Mutational analysis of a minibinder designed against YwzG

The surface of the DNA-binding protein YwzG covered by the binder comprised a helical face bearing aromatic and basic side chains, together with neighboring strands and a positively charged loop. A 69-residue helical minibinder lay across this surface. All structures and effects on binding described here were predicted by calculation and would have to be confirmed at the bench.

Target sequence: MKVTKDLVAASATPMVLGILADGESYGYAILRRINELSDGELDWTEGLLYPLLHRLERLGHVESSWQSVPGERRRKYYRITDSGLAELAEQRRQWDTVVSALKAIWVDPGDVRRSTTIPLGGLA

Starting binder sequence: DEDDEEEAIFKAKFARAKELAKIIKANGGIAFLESNEESPVVIEFYTLLFFFADNGLEEYYEEVDKIAQ

A model of the two together, with the target as the first chain:
């Protein structure tokens, strides 16, 4: 049903940085966006998002400012920094590596071959 | 009167957030926050902190965050 806690935790940083790479945003809007993107399958709550935002700012991957937009209330906006963009790029590289390795195992590596000479014991 | 009710709500949230911030500080500040993210105290603290952030309550946010450190 829902994605496991371990997988949510592993994807949390690239999720938030990815959203902010598309444009600066504020806390409630980020939370809403994550839950919309996942159709609730990731089960993000205030208790997961806000500690992460606080830590990302302390690490220098995001920064915040109080902004007053005409016609809207003043809010604390978060934007990704150059350090955050570099972290996002590394996270994407690592996820691509993991996904590629899993796909190689889940698909017969020798799809143009039938196992005529190689035992099947080493493939799942 | 509606303005009075909103102001009372904000002040009550501020008083509660300061109370939680003092508890957090007494238990290690930032280290406590990062080691206890699923604690009801930490969850409520961040909920209030981000309520201030989303509602333009900059002075409340800054004071509460400072106390917790």
């Amino acid at each position: 049903m829902k994605v496991t806690k371990d997988l949510v935790a592993a994807s949390a940083t690239p999720m938030v940085l990815g959203i902010l790479a598309d444009g600066e945003s504020y806390g409630y809007a980020i939370l809403r966006r994550i839950n919309e993107l996942s159709d609730g399958e990731l089960d993000w709550t205030e208790g997961l998002l806000y500690p992460l935002l606080h830590r990302l700012e302390r690490l220098g991957h995001v920064e915040s400012s109080w902004q007053s937009v005409p016609g809207e209330r003043r809010r604390k906006y978060y934007r990704i920094t150059d350090s955050g963009l570099a972290e996002l790029a590394e996270q994407r590289r690592q996820w691509d590596t993991v996904v590629s390795a899993l796909k190689a195992i889940w698909v017969d590596p020798g799809d143009v071959r039938r196992s005529t000479t190689i035992p099947l014991g080493g493939l799942a | 009167d509606e303005d009075d009710e909103e102001e009372a709500i904000f002040k009550a949230k501020f008083a509660r957030a300061k109370e939680l911030a003092k508890i957090i500080k007494a238990n290690g500040g930032i280290a406590f926050l990062e080691s206890n993210e699923e604690s009801p105290v930490v969850i409520e603290f961040y909920t209030l902190l981000f309520f201030f952030a989303d509602n333009g309550l900059e002075e409340y946010y800054e004071e509460v965050d400072k106390i917790a450190q």

In the starting model, binder helix 2 met target Arg58, helix 3 lay against target Tyr50, Pro51, His54 and Lys76, and helix 4 covered target Trp66. A script chose the mutations, and each variant was built on and compared with the best design at that point, termed the incumbent.

The T47K mutation replaced a threonine in binder helix 3 that only grazed target Glu46 and Tyr50. The modelled interface improved, and the variant became the incumbent. Lys47 made no persistent contact with the target, although binder Phe50 now rested against target Glu46. A positive charge near that glutamate may have helped, but the contacts offered no clear explanation.

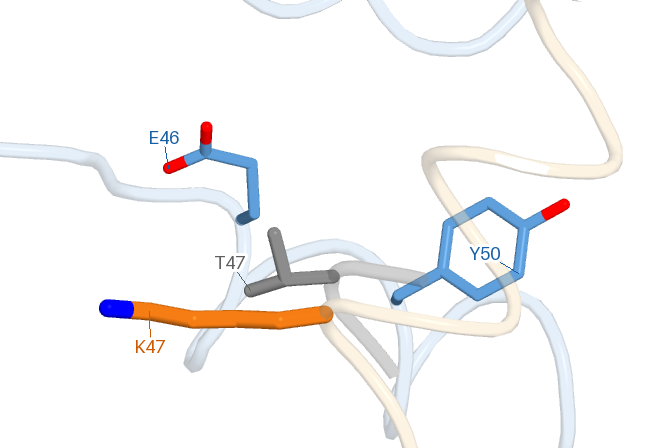
The T47K site is shown with the old side chain in gray, the new one in orange, and target Glu46 and Tyr50 in blue. These views use one predicted model apiece and draw its polar contacts as dashes; some don't hold up in repeat predictions, and the text doesn't count them.

In binder helix 4, D65G removed an aspartate that hydrogen-bonded to target His54. Predicted affinity fell, and Asp65 was retained. Glycine had no lasting contact with the target. The missing hydrogen bond probably contributed, as may the low helix propensity of glycine.

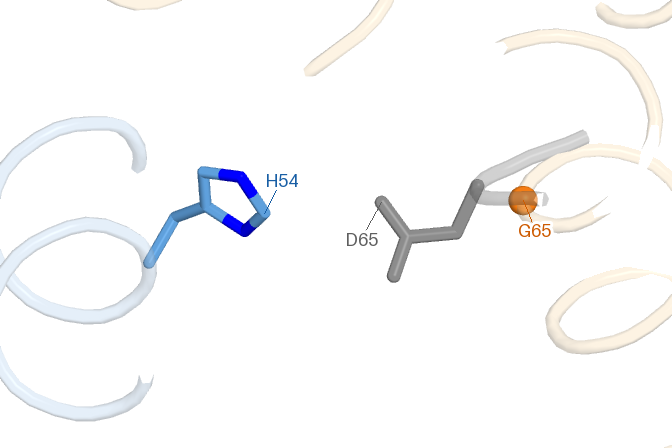
D65G is shown beside target His54.

D54E lengthened an acidic side chain in binder helix 3 that had leaned on target Tyr28. The calculation favored this variant, and it was carried forward. Glu54 lay against target Gly27 and Tyr28, hydrogen-bonded to the backbone of both, and formed a salt bridge with target Arg75. The extra methylene apparently brought the carboxylate within reach of these partners, outweighing a lost contact between binder Glu37 and target Pro51.

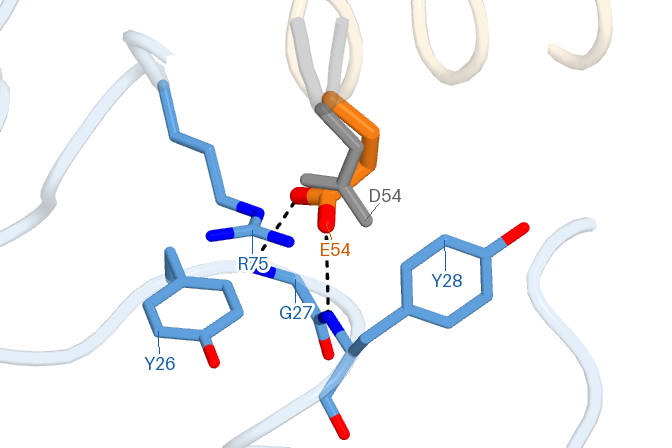
D54E is shown with target Tyr26, Gly27, Tyr28 and Arg75.

A31S added a hydroxyl at a position in binder helix 2 that had no regular contact with the target. Predicted affinity was essentially unchanged, and the incumbent stood. Ser31 also found no partner, which probably explained the indifference. Binder Glu54 lost its hydrogen bond to the target Tyr28 backbone without evident cost.

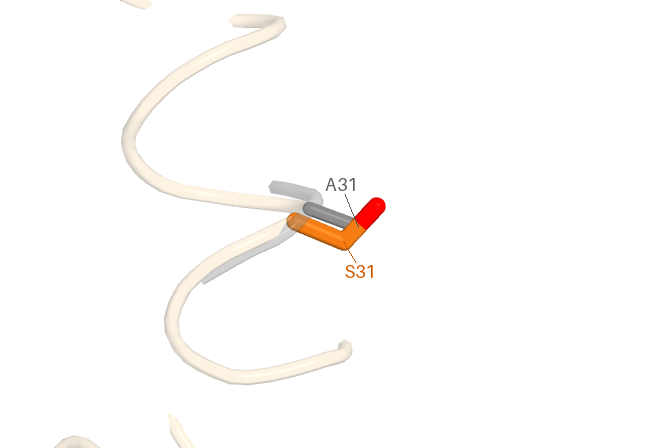
A31S is shown alone, with no target residue near enough to be drawn.

E54N placed a shorter, neutral amide where the binder glutamate had engaged target Gly27, Tyr28 and Arg75. The modelled interface deteriorated sharply, and the variant was discarded. Asn54 kept only the hydrogen bond to the target Tyr28 backbone, and a new salt bridge between binder Glu6 and target Arg73 did not compensate. Taken with the earlier aspartate, this suggested that the site rewarded reach and negative charge together.

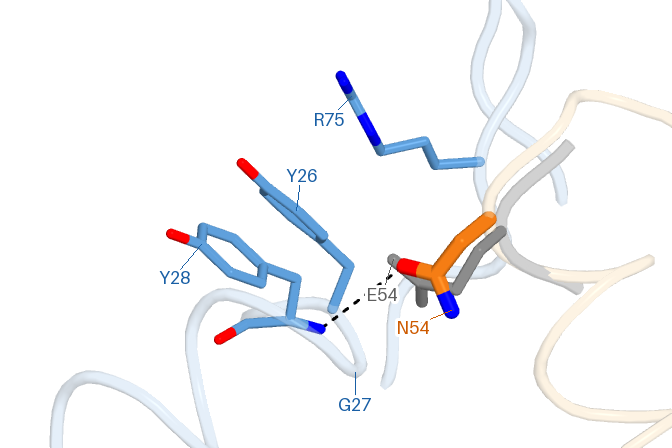
E54N is shown with target Tyr26, Gly27, Tyr28 and Arg75.

Y61I altered a tyrosine in binder helix 4 that, in the incumbent, hydrogen-bonded to target Tyr50 and nestled against it, Trp66 and Lys76. The variant was strongly disfavored by the calculation and was dropped. Ile61 touched only target Trp66. Binder Tyr46 also lost its hydrogen bond to target His54, and helix 2 lost packing against target Arg55 and Arg58. A short, branched side chain probably could not span the surface covered by the phenol ring.

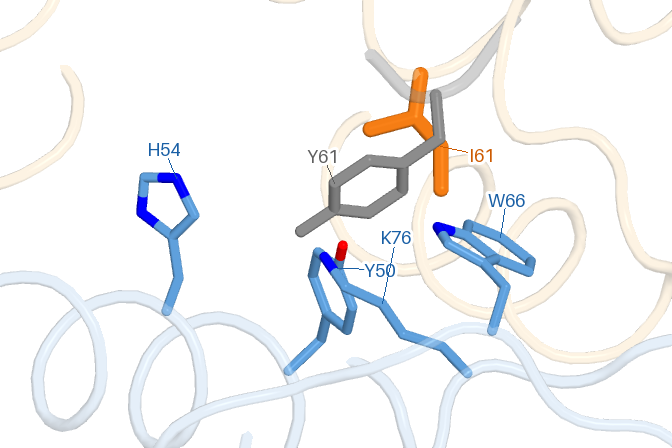
Y61I is shown among target Tyr50, His54, Trp66 and Lys76.

V41I and E54N were introduced together in binder helix 3, where Val41 had no stable target partner and Glu54 held target Gly27, Tyr28 and Arg75. Predicted affinity fell steeply, and neither mutation was kept. Ile41 remained unengaged, while Asn54 touched target Tyr28 and bonded to its backbone but lacked the other partners. Because E54N alone had been very costly, it could have accounted for the result; the effect of V41I was unresolved.

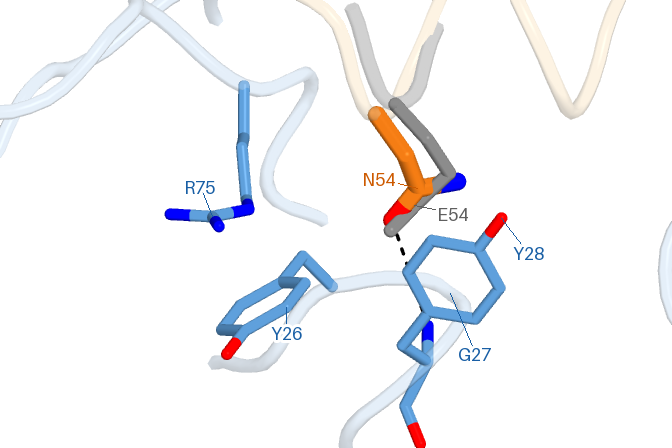
The E54N mutation of this pair is shown with target Tyr26, Gly27, Tyr28 and Arg75.

G56V added a side chain to the loop between binder helices 3 and 4, where glycine formed a main-chain hydrogen bond with the backbone of target Arg74. A large deterioration of the modelled interface followed, so Gly56 stayed. Val56 contacted target Arg73 and Arg74, but that hydrogen bond disappeared, as did the one between the backbones of binder Ala53 and target Lys76. Valine may have been unable to adopt the loop conformation needed to pair the main chains.

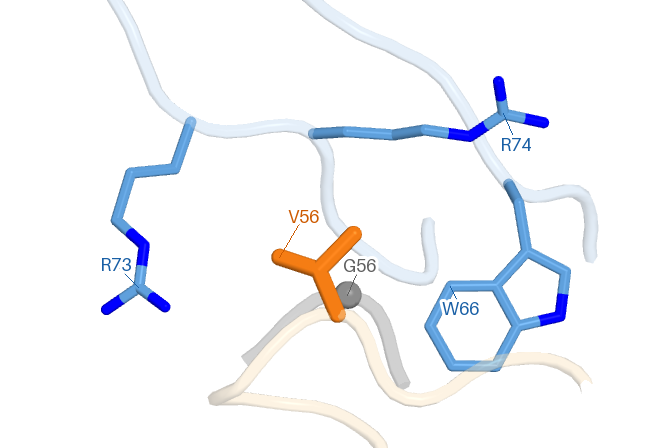
G56V is shown near target Trp66, Arg73 and Arg74.

F50Y put a hydroxyl on a ring in binder helix 3 that contacted target Gly27, Tyr28, Glu46 and Tyr50. The calculation showed no real preference, and the phenylalanine remained. The new tyrosine still met target Glu46 and Tyr50 but not Gly27 or Tyr28, and binder Tyr61 lost its hydrogen bond to target Tyr50. Either aromatic ring seemed adequate, although the contacts did not reveal why these losses were tolerated.

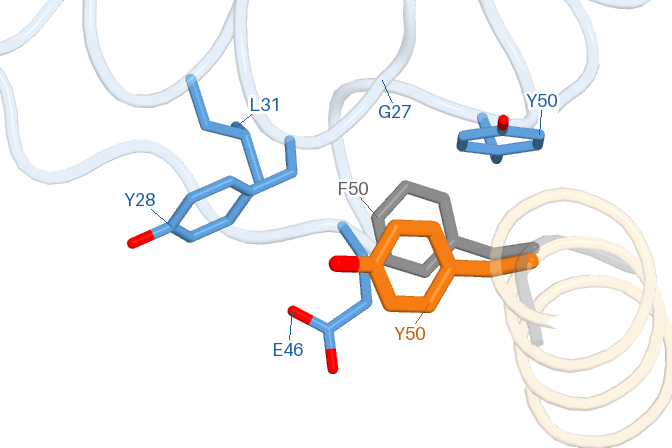
Binder mutation F50Y is shown with target Gly27, Tyr28, Leu31, Glu46 and Tyr50.

E62W and D65L made two acidic positions in binder helix 4 hydrophobic. Glu62 had formed a hydrogen bond with target Trp66 and a salt bridge with target Lys76, and Asp65 a hydrogen bond with target His54. The pair was heavily disfavored by the calculation and was set aside. Trp62 and Leu65 merely brushed target Trp66 and His54, respectively, and binder Tyr46 no longer hydrogen-bonded to that histidine. Polar bonds appeared to have been traded for little packing, though the cost could not be divided between the mutations.

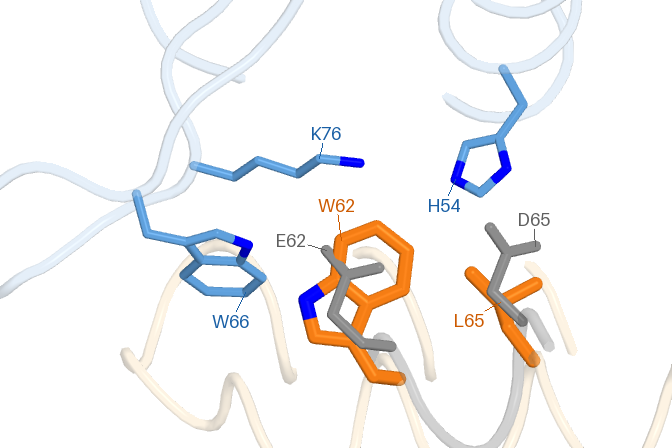
E62W and D65L are shown with target His54, Trp66 and Lys76.

I30V shortened a residue in binder helix 2 that rested on target Arg58, while Y61F in the same variant removed the hydroxyl bonded to target Tyr50. There was a large fall in predicted affinity, leaving the incumbent in place. Val30 still reached target Arg58, and Phe61 still lay against target Tyr50, Trp66 and Lys76, but without the hydrogen bond. The missing hydroxyl was a plausible cause. However, the same bond had vanished harmlessly in the F50Y variant, and a contribution from I30V could not be excluded.

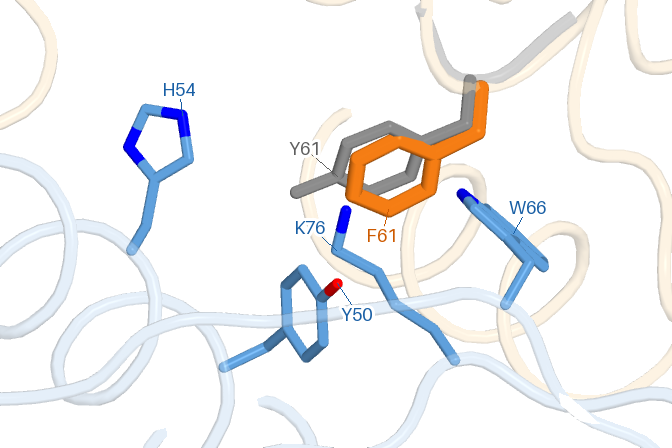
Y61F is shown among target Tyr50, His54, Trp66 and Lys76.

Another variant combined E54N, at the binder glutamate that engaged target Gly27, Tyr28 and Arg75, with K66R, at a helix 4 lysine lacking any consistent target contact. The modelled interface deteriorated markedly, and both mutations were rejected. Asn54 only leaned on target Tyr28, binder Arg66 found no partner, and the hydrogen bond from binder Tyr61 to target Tyr50 was absent. As in the other asparagine variants, loss of the glutamate's polar interactions was the likeliest cause.

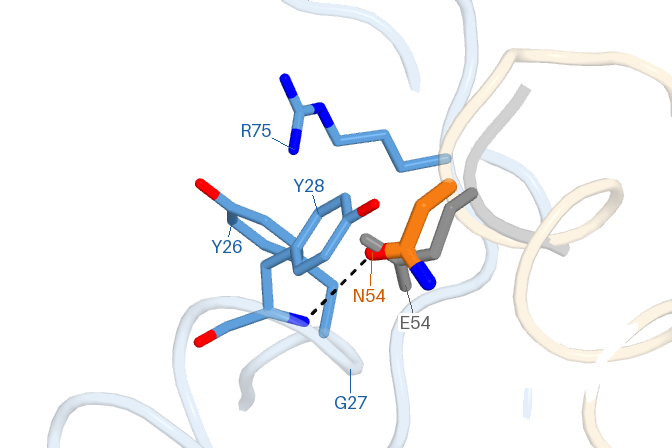
The E54N site of this variant is shown with target Tyr26, Gly27, Tyr28 and Arg75.

F50V substituted a small, branched side chain for the binder ring lying against target Gly27, Tyr28, Glu46 and Tyr50. The calculation disfavored it, and it was not adopted. Val50 reached only target Glu46 and Tyr50. Nearby, binder Leu49 lost touch with target Tyr50, and binder Ala53 lost both its packing and its backbone bond with target Lys76. Since tyrosine had been tolerated, aromatic bulk here probably helped to seat helix 3.

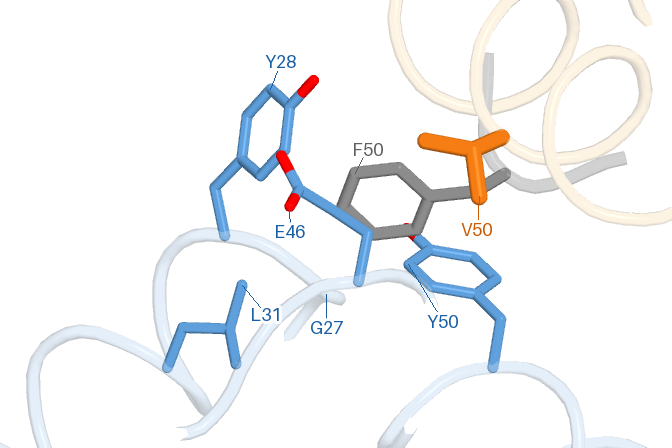
Binder mutation F50V is shown with target Gly27, Tyr28, Leu31, Glu46 and Tyr50.

A53F enlarged an alanine in binder helix 3 that sat against target Tyr50 and Lys76 and paired with the backbone of the latter. Predicted affinity fell greatly, and the alanine was kept. The phenylalanine could not be placed reliably in the model, so its contacts were unknown. A position so close to the target main chain probably had no room for a ring.

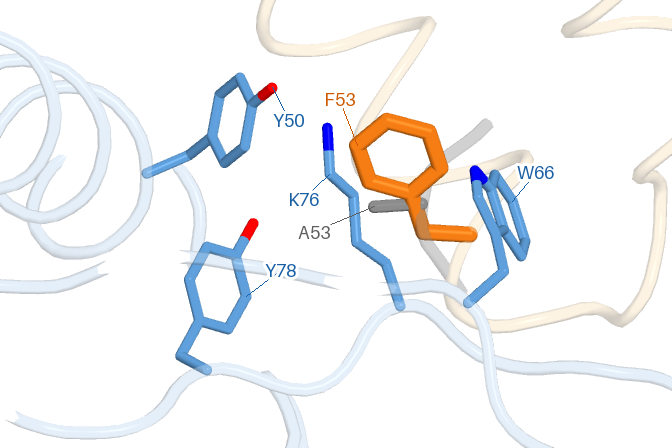
A53F is shown with target Tyr50, Trp66, Lys76 and Tyr78.

N36H and E37L changed the loop between binder helices 2 and 3, where Asn36 had no sustained target contact and Glu37 formed a salt bridge with target Arg55. The modelled interface improved, making this variant the incumbent. His36 did not engage the target, whereas Leu37 gave up the salt bridge and settled against target Pro51. Nonpolar contact with the proline ring may have been worth more than the ion pair, but neither mutation was tested alone.

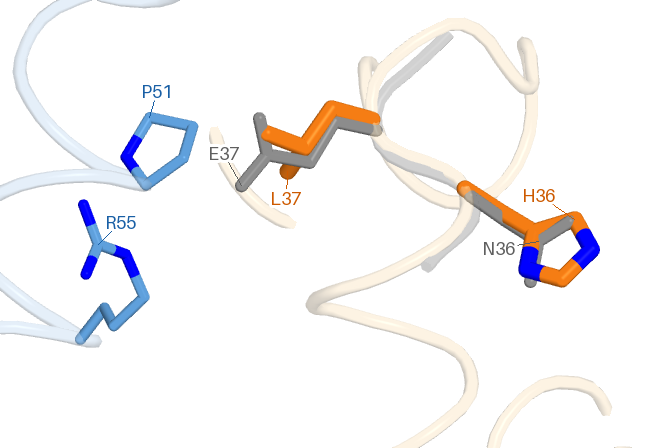
E37L and N36H are shown with target Pro51 and Arg55.

E58F replaced a glutamate in binder helix 4 that lay along target Trp66 and formed a salt bridge with target Arg74. Predicted affinity fell, and the glutamate was retained. Phe58 preserved the contact with target Trp66 but gained no other, so the ring apparently did not repay the loss of charge pairing.

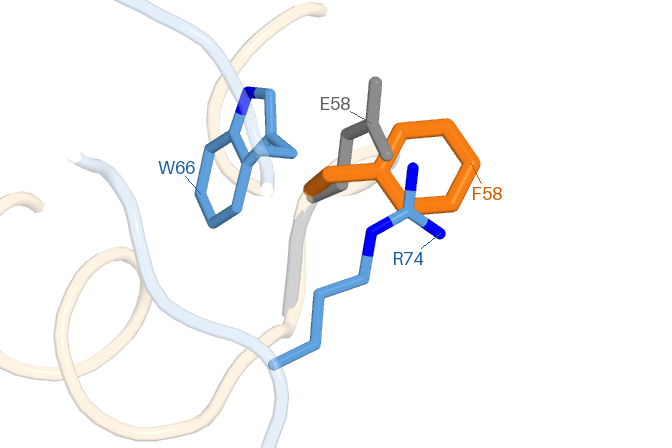
E58F is shown beside target Trp66 and Arg74.

The best design overall carried N36H, E37L, T47K and D54E. The calculation strongly favored it over the starting binder, and its interface was predicted with confidence.

Final binder sequence: DEDDEEEAIFKAKFARAKELAKIIKANGGIAFLESHLESPVVIEFYKLLFFFAENGLEEYYEEVDKIAQ

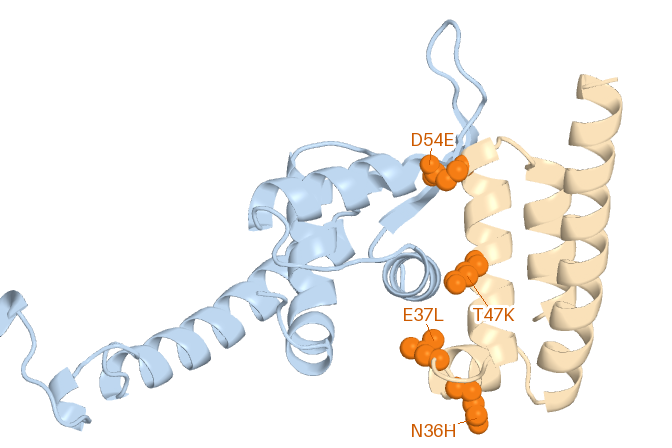
The final complex is shown with the target in pale blue, the binder in pale orange, and side chains that differ from the start as orange spheres.

Taken together, the predictions favored a binder with an aromatic center and acidic edges. At the center, they preferred phenylalanine or tyrosine at binder position 50 and tyrosine at position 61, both against target Tyr50. Binder Tyr46 also lay against target Tyr50, Pro51 and His54, but was never varied. At the edges, the clearest preference was for glutamate at binder position 54, long enough to reach both target Arg75 and the backbone of target Gly27 and Tyr28. Binder Glu58 and Asp65 were favored opposite target Arg74 and His54, respectively, while the untested binder Glu6 and Glu34 paired with target Arg73 and Arg58. Support for binder Leu37 and Glu62 came only from double mutants, and the benefit of Lys47 had no direct contact to explain it.

The predictions also favored small residues where the main chains paired, namely binder Ala53 and Gly56. They argued against adding bulk at those two positions, exchanging the central rings for branched aliphatic side chains, or neutralizing the acids at binder positions 54, 58 and 65.